The target is a host attachment protein from Alphaproteobacteria, possibly a single domain of it. Its binding site combines helix, strand and loop, and the binder is a 69-residue minibinder. All structures here are generated by a model, and their effects on binding are computed rather than measured.

Target sequence: MSETIPHNALIVVADGAKAVLLRNTGRNGEIALREESHLSPRNLAEEGPSGSRPEDQTPRQTDEATFAKQLAQHLFTMHERQAFEALVLAADPQTLGQMRSVMHKTVEASIIRTLPKDLTNHSTQELEKVLAK

Starting binder: QEFLSEEEIEEIVEFMIEELAEDNGISDKEELLRYIEEYIRAFAGDNEEELRRLFEIAYEYIEERFENQ

Predicted complex (target, then binder):
């Protein structure tokens, strides 16, 4: 039986090329999602506010490495900033496996549900139905 | 607090098998086994021990699924 998704949980829906980050605004077991951001390899190469990425320490590995590893690092950065306490992660099997190989333990400890499916083409309402089950 | 506990890994493998069968209209056991191999390799990468474990889980699930003859 799946754990109830708490208020302010971060919902990450990804595949090998993109991710949608949503926030659960619902309370008392209700799920009501609001999109927060859309991520791509380009976004993650420019991570942070404008002008806050002064060197290219990340980009060369992203040319050969998968988007999944960039996303795992991004989630770690968010967690270090206390941007979420609970995380739901949905991604196709390949992306999920790649994220798993590099995921930081603090982010791992925050994951309350994992779905091995590419849901990036689902509307917010469709995602609410999937997570409500 | 293990990311992808043993139970969660079993659920993921089962989910992949059912999605493959549905998405591809596969009703043959051997065909389904061939399809799942690619996905397990995508999930496990180069980890040989994980590959063996995941194939074992998949094999047992698929065998049970087709036990009725």
């Amino acid at each position: 039986m799946s754990e109830t998704i708490p208020h302010n949980a971060l919902i990450v829906v990804a595949d090998g090329a993109k991710a949608v980050l949503l926030r659960n605004t619902g309370r008392n077991g209700e799920i009501a999602l609001r999109e927060e951001s859309h991520l791509s390899p380009r976004n993650l190469a420019e991570e942070g506010p404008s002008g806050s990425r002064p060197e290219d320490q990340t980009p060369r590995q992203t040319d050969e490495a998968t988007f999944a590893k960039q996303l795992a690092q991004h989630l770690f950065t968010m967690h270090e900033r206390q941007a979420f306490e609970a995380l739901v992660l949905a991604a196709d099997p390949q992306t999920l496996g790649q994220m798993r190989s590099v995921m930081h333990k603090t982010v791992e400890a925050s994951i309350i549900r994992t779905l091995p499916k590419d849901l990036t083409n689902h509307s917010t309402q469709e995602l609410e139905k999937v997570l409500a089950k | 607090q293990e990311f992808l506990s043993e139970e969660e890994i079993e659920e993921i493998v089962e989910f992949m098998i059912e999605e493959l069968a549905e998405d591809n209209g596969i009703s043959d056991k051997e065909e389904l086994l061939r399809y799942i191999e690619e996905y397990i390799r995508a999930f496990a990468g180069d980890n040989e021990e994980e590959l063996r474990r995941l194939f074992e889980i998949a094999y047992e699930y698929i065998e049970e699924r087709f036990e009725n003859q």

The site includes target P93, Q94, L96, G97, R100 and E108 in helices, T114 and L115 in a strand, and P116 and K117 in a loop. Every edit is to the binder, and each variant is compared with the working design, the best so far.

## Variant 1

What does M16K do in helix 1, where M16 rests against target P93?

Prediction: The modelled interface deteriorates, and the binder has no reliable placement. A charged lysine probably suits the nonpolar proline ring less well than methionine does.

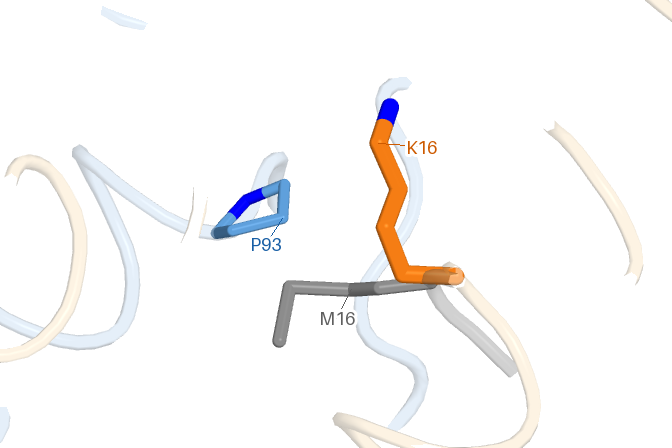
M16K on the earlier pose beside target P93, with the old side chain gray, the new one orange and target residues blue. Here and below, any dashes link polar atoms that lie close in one sampled model; the text follows the consensus of the predictions, so the two can differ.

## Variant 2

How do F3E, A42T and E50Y fare? F3 touches target R100, M103, E108 and I111, A42 meets target Q94, and E50 forms a salt bridge with target R100.

Prediction: This is a poorer predicted binder, with an uncertain pose. Losing the aromatic ring or the salt bridge could be responsible.

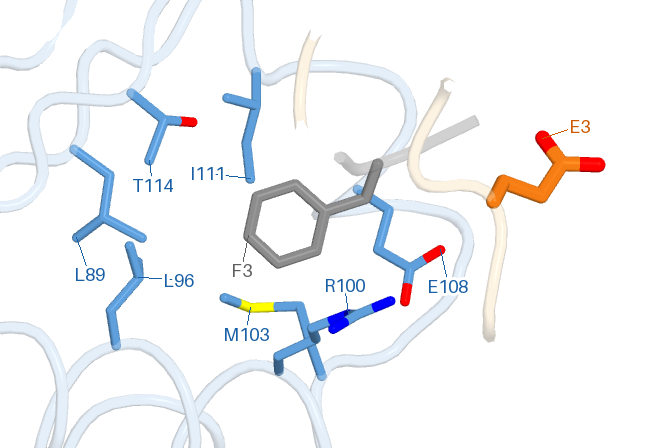
F3E on the earlier pose, near target R100, M103, E108 and I111.

## Variant 3

What about L4Y, E19D and F43Y? L4 contacts target R100 and T114, E19 pairs with target K117, and F43 covers target P93, L96 and G97.

Prediction: Together they are predicted to be harmless, though no improvement, and are not kept. The pose shifts: Y4 hydrogen-bonds to target T114, D19 keeps the salt bridge, and Y43 meets target L96, G97 and R100. Binder D23 gains a bridge to K117 while E50 loses its own to R100, so gains and losses may cancel.

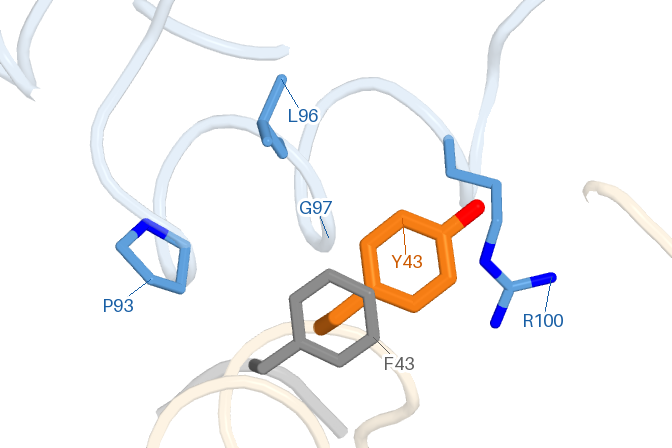
F43Y with target P93, L96, G97 and R100.

## Variant 4

What follows from F3L, I12T and M16R? F3 lies by target R100, M103, E108 and I111, I12 by target P116, and M16 by target P93.

Prediction: A predicted loss, with no dependable pose. Polar side chains facing the prolines are a plausible cause, though no edit is isolated.

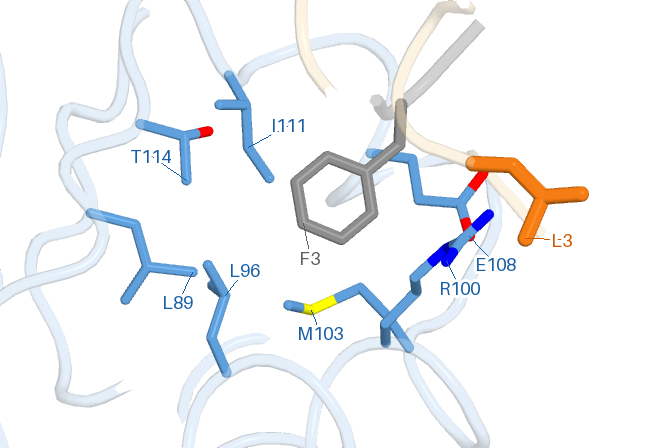
F3L on the earlier pose, near target R100, M103, E108 and I111.

## Variant 5

How does F3E, at the patch around target M103 and I111, combine with E19Q at the bridge to target K117 and F43Y over target L96?

Prediction: The combination is predicted to destabilize the complex, and its placement is unclear. Glutamate may sit badly near acidic target E108, but the other edits could contribute.

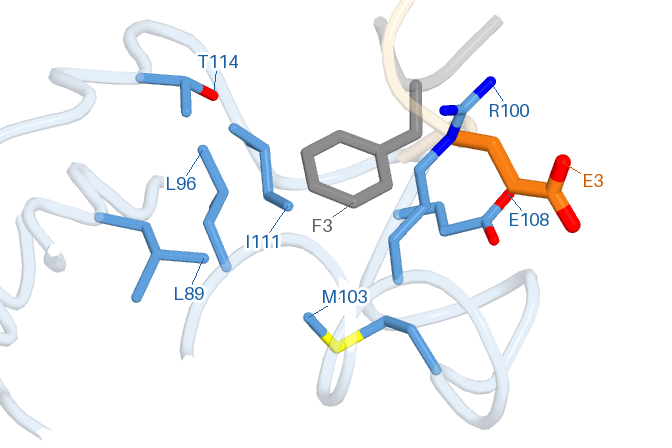
F3E on the earlier pose, beside target M103, E108 and I111.

## Variant 6

What do I9V, I12V and M16K do in helix 1? I9 grazes target R100, while I12 and M16 touch target P116 and P93 respectively.

Prediction: The modelled interface deteriorates and no clear pose emerges. M16K does this alone, so the valines' effect is unknown.

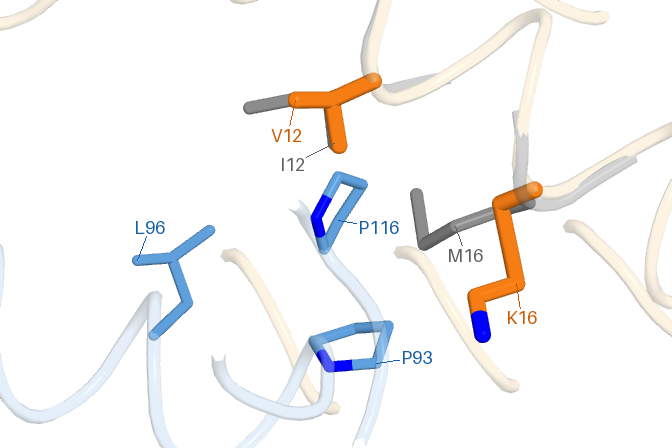
I12V and M16K on the earlier pose, with target P93, L96 and P116.

## Variant 7

What happens when E50S replaces the helix 3 glutamate paired with target R100?

Prediction: The edit is predicted to be harmful, leaving the pose in doubt. Serine is short and neutral, so the missing salt bridge is the likely reason.

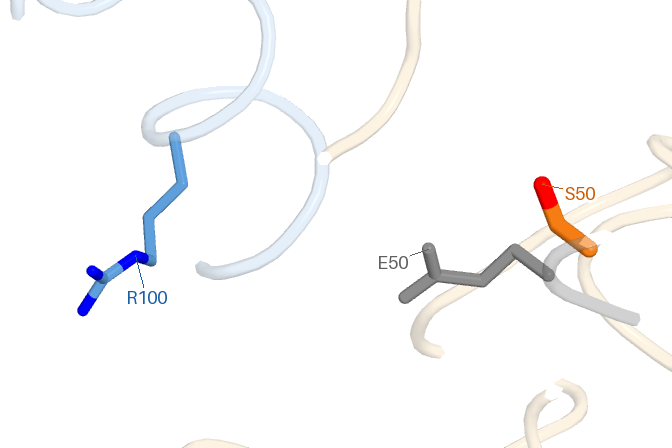
E50S beside target R100.

## Variant 8

And E50P, at that same partner of target R100?

Prediction: Another predicted loss, without a trustworthy pose. Proline also lacks the negative charge, and may disturb the helix besides.

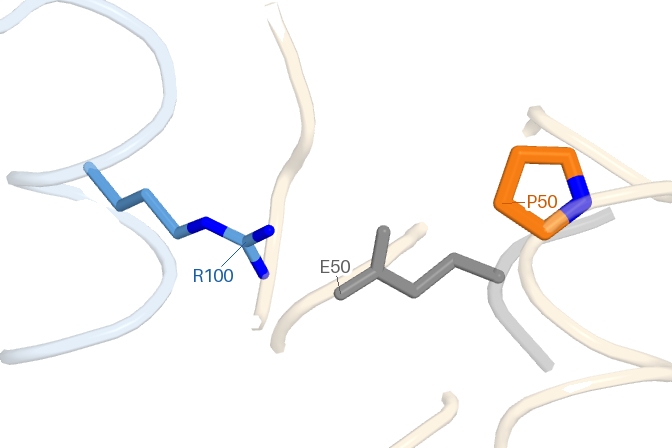
E50P on the earlier pose, beside target R100.

## Variant 9

What does E2R do in the binder's opening loop, where E2 makes no lasting target contact?

Prediction: It brings a large predicted gain, and this becomes the working design. R2 lies against target E108, so replacing a negative charge with a positive one probably helps. The pose also shifts: binder I12 reaches target T114, F15 reaches L115 and M16 reaches P116, while binder F3 leaves target R100, E108 and I111.

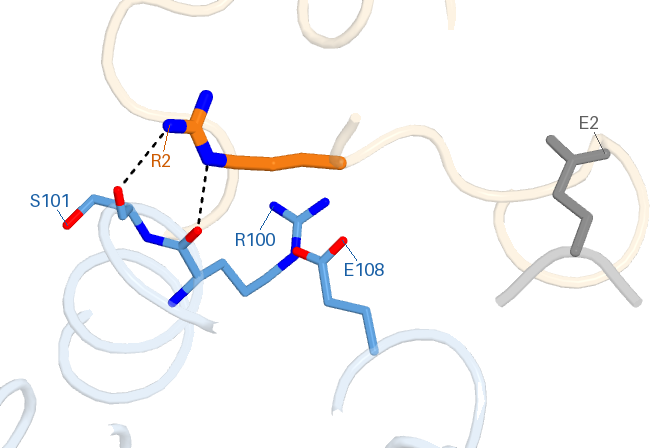
E2R near target R100, S101 and E108, with the old binder laid onto the new pose.

## Variant 10

How does I62V fare in helix 3, where I62 has no regular contact with the target?

Prediction: It is a poorer predicted binder. V62 stays clear of the target too, while binder I12 gains target P116 and M16 loses target P93. Any effect is presumably indirect.

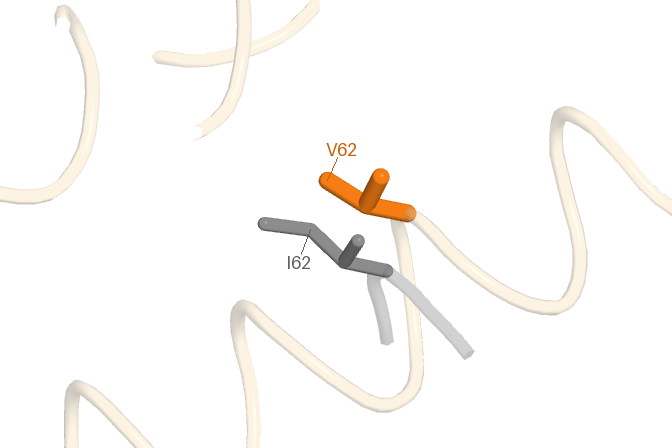
I62V, with no target residue close enough to draw.

## Variant 11

What about Q1Y, E19Y and F43Q? Q1 brushes target K105, E19 pairs with target K117, and F43 contacts target L96 and R100, with a backbone hydrogen bond to R100.

Prediction: The modelled interface deteriorates sharply, and the pose is unresolved. Losing the ring against L96 is one possible cause.

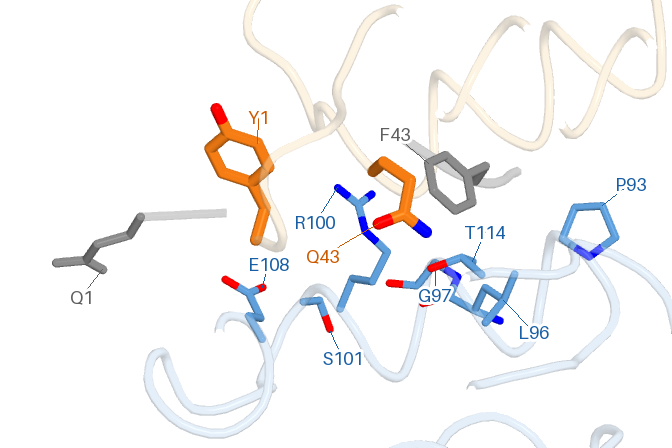
F43Q and Q1Y on the earlier pose, with target L96, R100 and E108.

## Variant 12

What comes of Q1D, M16F and F43T? Q1 skims target K105, M16 spans target P93 and P116, and F43 meets target L96 and R100.

Prediction: A large predicted loss, with no reliable placement. Threonine may underfill the space at 43, or a rigid ring may fit poorly at 16.

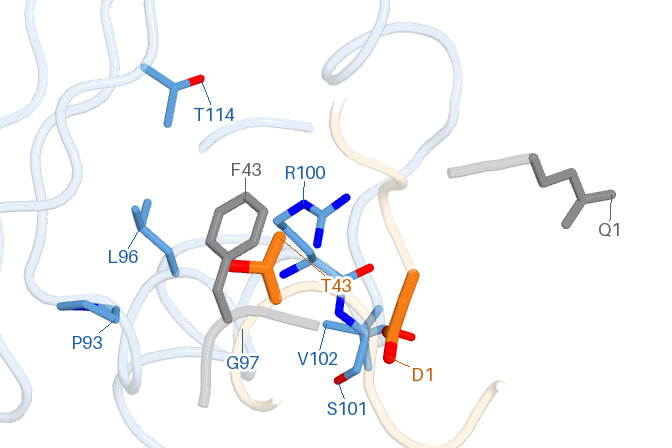
F43T and Q1D on the earlier pose, with target L96, R100 and S101.

## Variant 13

How do F15D, D23A and F55V fare? F15 lies along target L115, P116 and K117, D23 pairs with K117, and F55 makes no consistent target contact.

Prediction: They are predicted to destabilize the complex greatly, leaving the pose uncertain. Losing both a broad nonpolar face and a salt bridge may explain it.

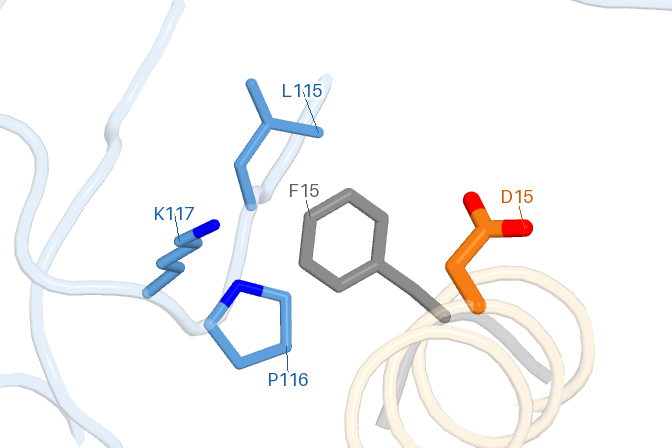
F15D on the earlier pose, with target L115, P116 and K117.

## Variant 14

What do L4F, A44Q and E50T do around target R100, which L4 and A44 graze and E50 pairs with?

Prediction: This is a much poorer predicted binder, with no settled pose. Removing the charge at 50 again is a likely contributor.

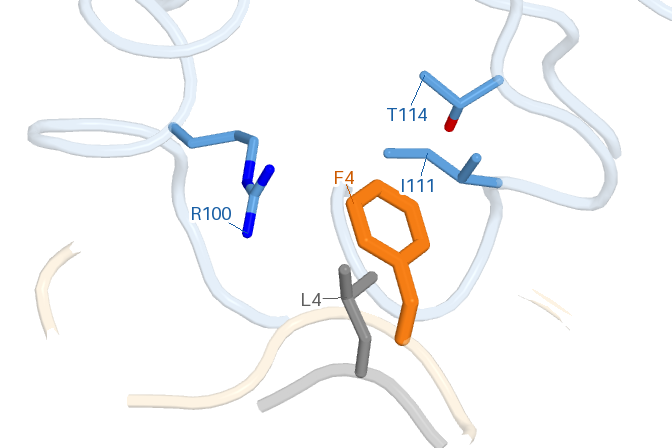
L4F near target R100, I111 and T114.

## Variant 15

What does L4Y do alone, given that L4 only brushes target R100?

Prediction: The edit is predicted to be harmful. Y4 gains a hydrogen bond to target T114, so the contacts do not explain the loss.

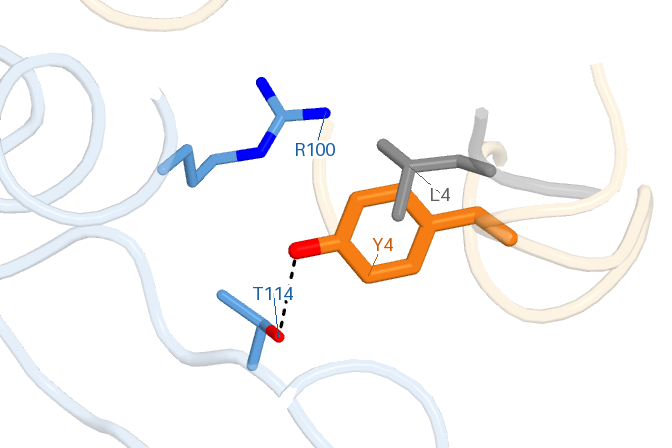
L4Y with target R100 and T114.

## Variant 16

What follows from I12Q, F15I and F43W? I12 touches target T114, F15 covers target L115 to K117, and F43 meets target L96 and R100.

Prediction: The modelled interface deteriorates badly, and placement is doubtful. Positions 15 and 43 stay nonpolar, so their shape may matter, or the polar glutamine may be responsible.

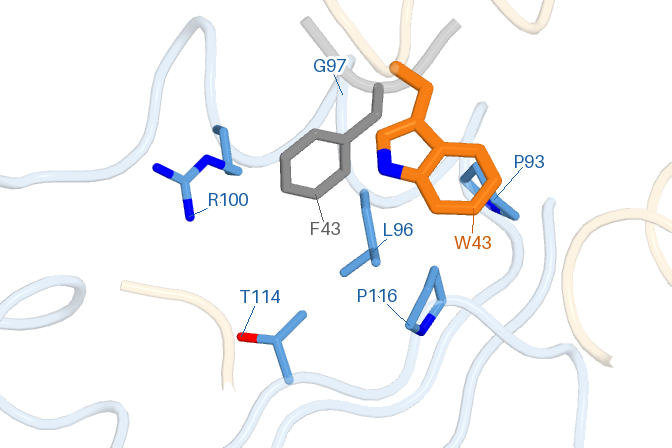
F43W with target P93, L96, R100 and T114.

## Variant 17

How about R2Y, F15Y and A42Q? R2 rests on target E108, F15 on target L115 to K117, and A42 on target P93 and Q94.

Prediction: The result is a large predicted loss, without a dependable pose. The missing positive charge or crowding at 15 or 42 could be the cause.

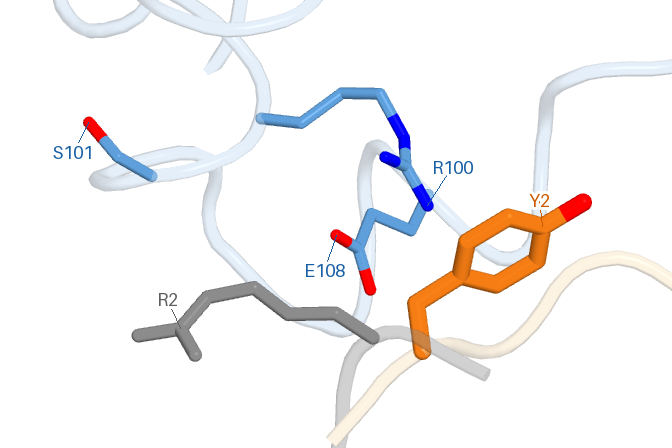
R2Y on the earlier pose, near target R100, S101 and E108.

## Variant 18

What do Q1S, E19Q and Y39D do? Q1 grazes target K105, E19 pairs with target K117, and Y39 touches target P93.

Prediction: This is a better predicted binder and becomes the working design. S1 brushes target E108, Q19 hydrogen-bonds to K117, and D39 still touches P93. A neutral amide may suffice at 19 because binder D23 also pairs with K117, but no single edit can take the credit.

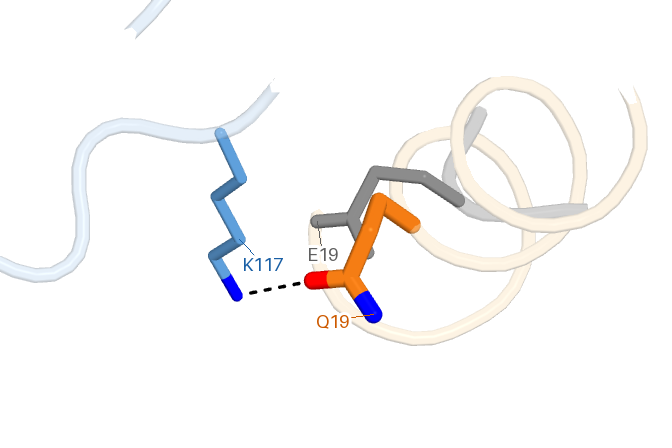
E19Q beside target K117.

## Variant 19

What comes of I12L, F15D and Y35K? I12 touches target T114, F15 lies along target L115 to K117, and Y35 has no stable target contact.

Prediction: Together they are predicted to be very harmful. L12 and D15 touch only target P116, and K35 stays clear. Binder A42 loses target P93, and F43 loses its backbone hydrogen bond to target R100. Reduced nonpolar coverage of the strand probably contributes.

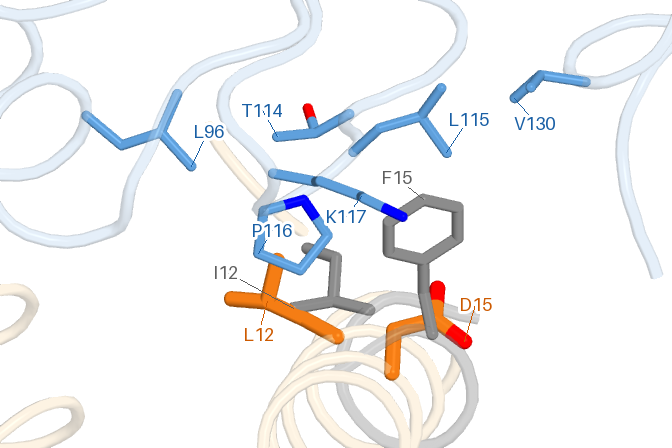
F15D and I12L with target T114, L115, P116 and K117.

## The resulting design

The best design overall carries Q1S, E2R, E19Q and Y39D. It is a far better predicted binder than the start, with a confidently modelled interface.

Final binder: SRFLSEEEIEEIVEFMIEQLAEDNGISDKEELLRYIEEDIRAFAGDNEEELRRLFEIAYEYIEERFENQ

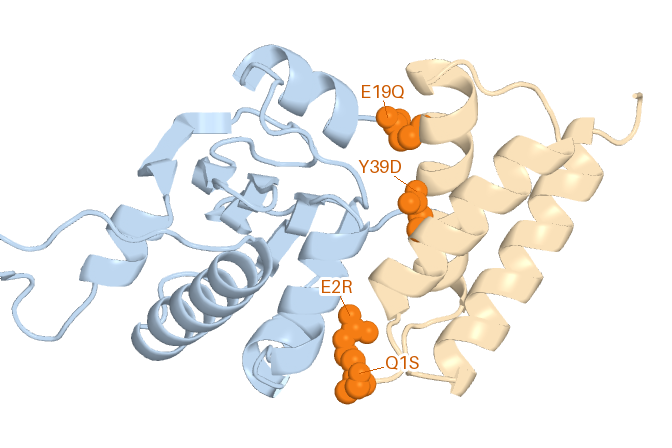
The whole final complex, target pale blue and binder pale orange, with side chains that differ from the start as orange spheres.

## What the target wants

The predictions favor a nonpolar center: binder I12 on target T114, F15 along L115 to K117, M16 against P93 and P116, A42 by P93 and Q94, and F43 on L96, R100 and T114. Of these, only 16 is edited alone, so the evidence for the others is weaker.

Around that center they favor complementary charges and hydrogen bonds: binder R2 by target E108, E50 with R100, and D23 and Q19 with K117. Binder E7 also hydrogen-bonds to the backbone of target M1, and D39 touches target P93.

They disfavor lysine at binder position 16, serine or proline at 50, and glutamate at 2, as well as combinations that strip the ring from 15 or 43. L4Y and I62V are also predicted losses, so neither an added hydrogen bond nor distance from the target makes an edit safe.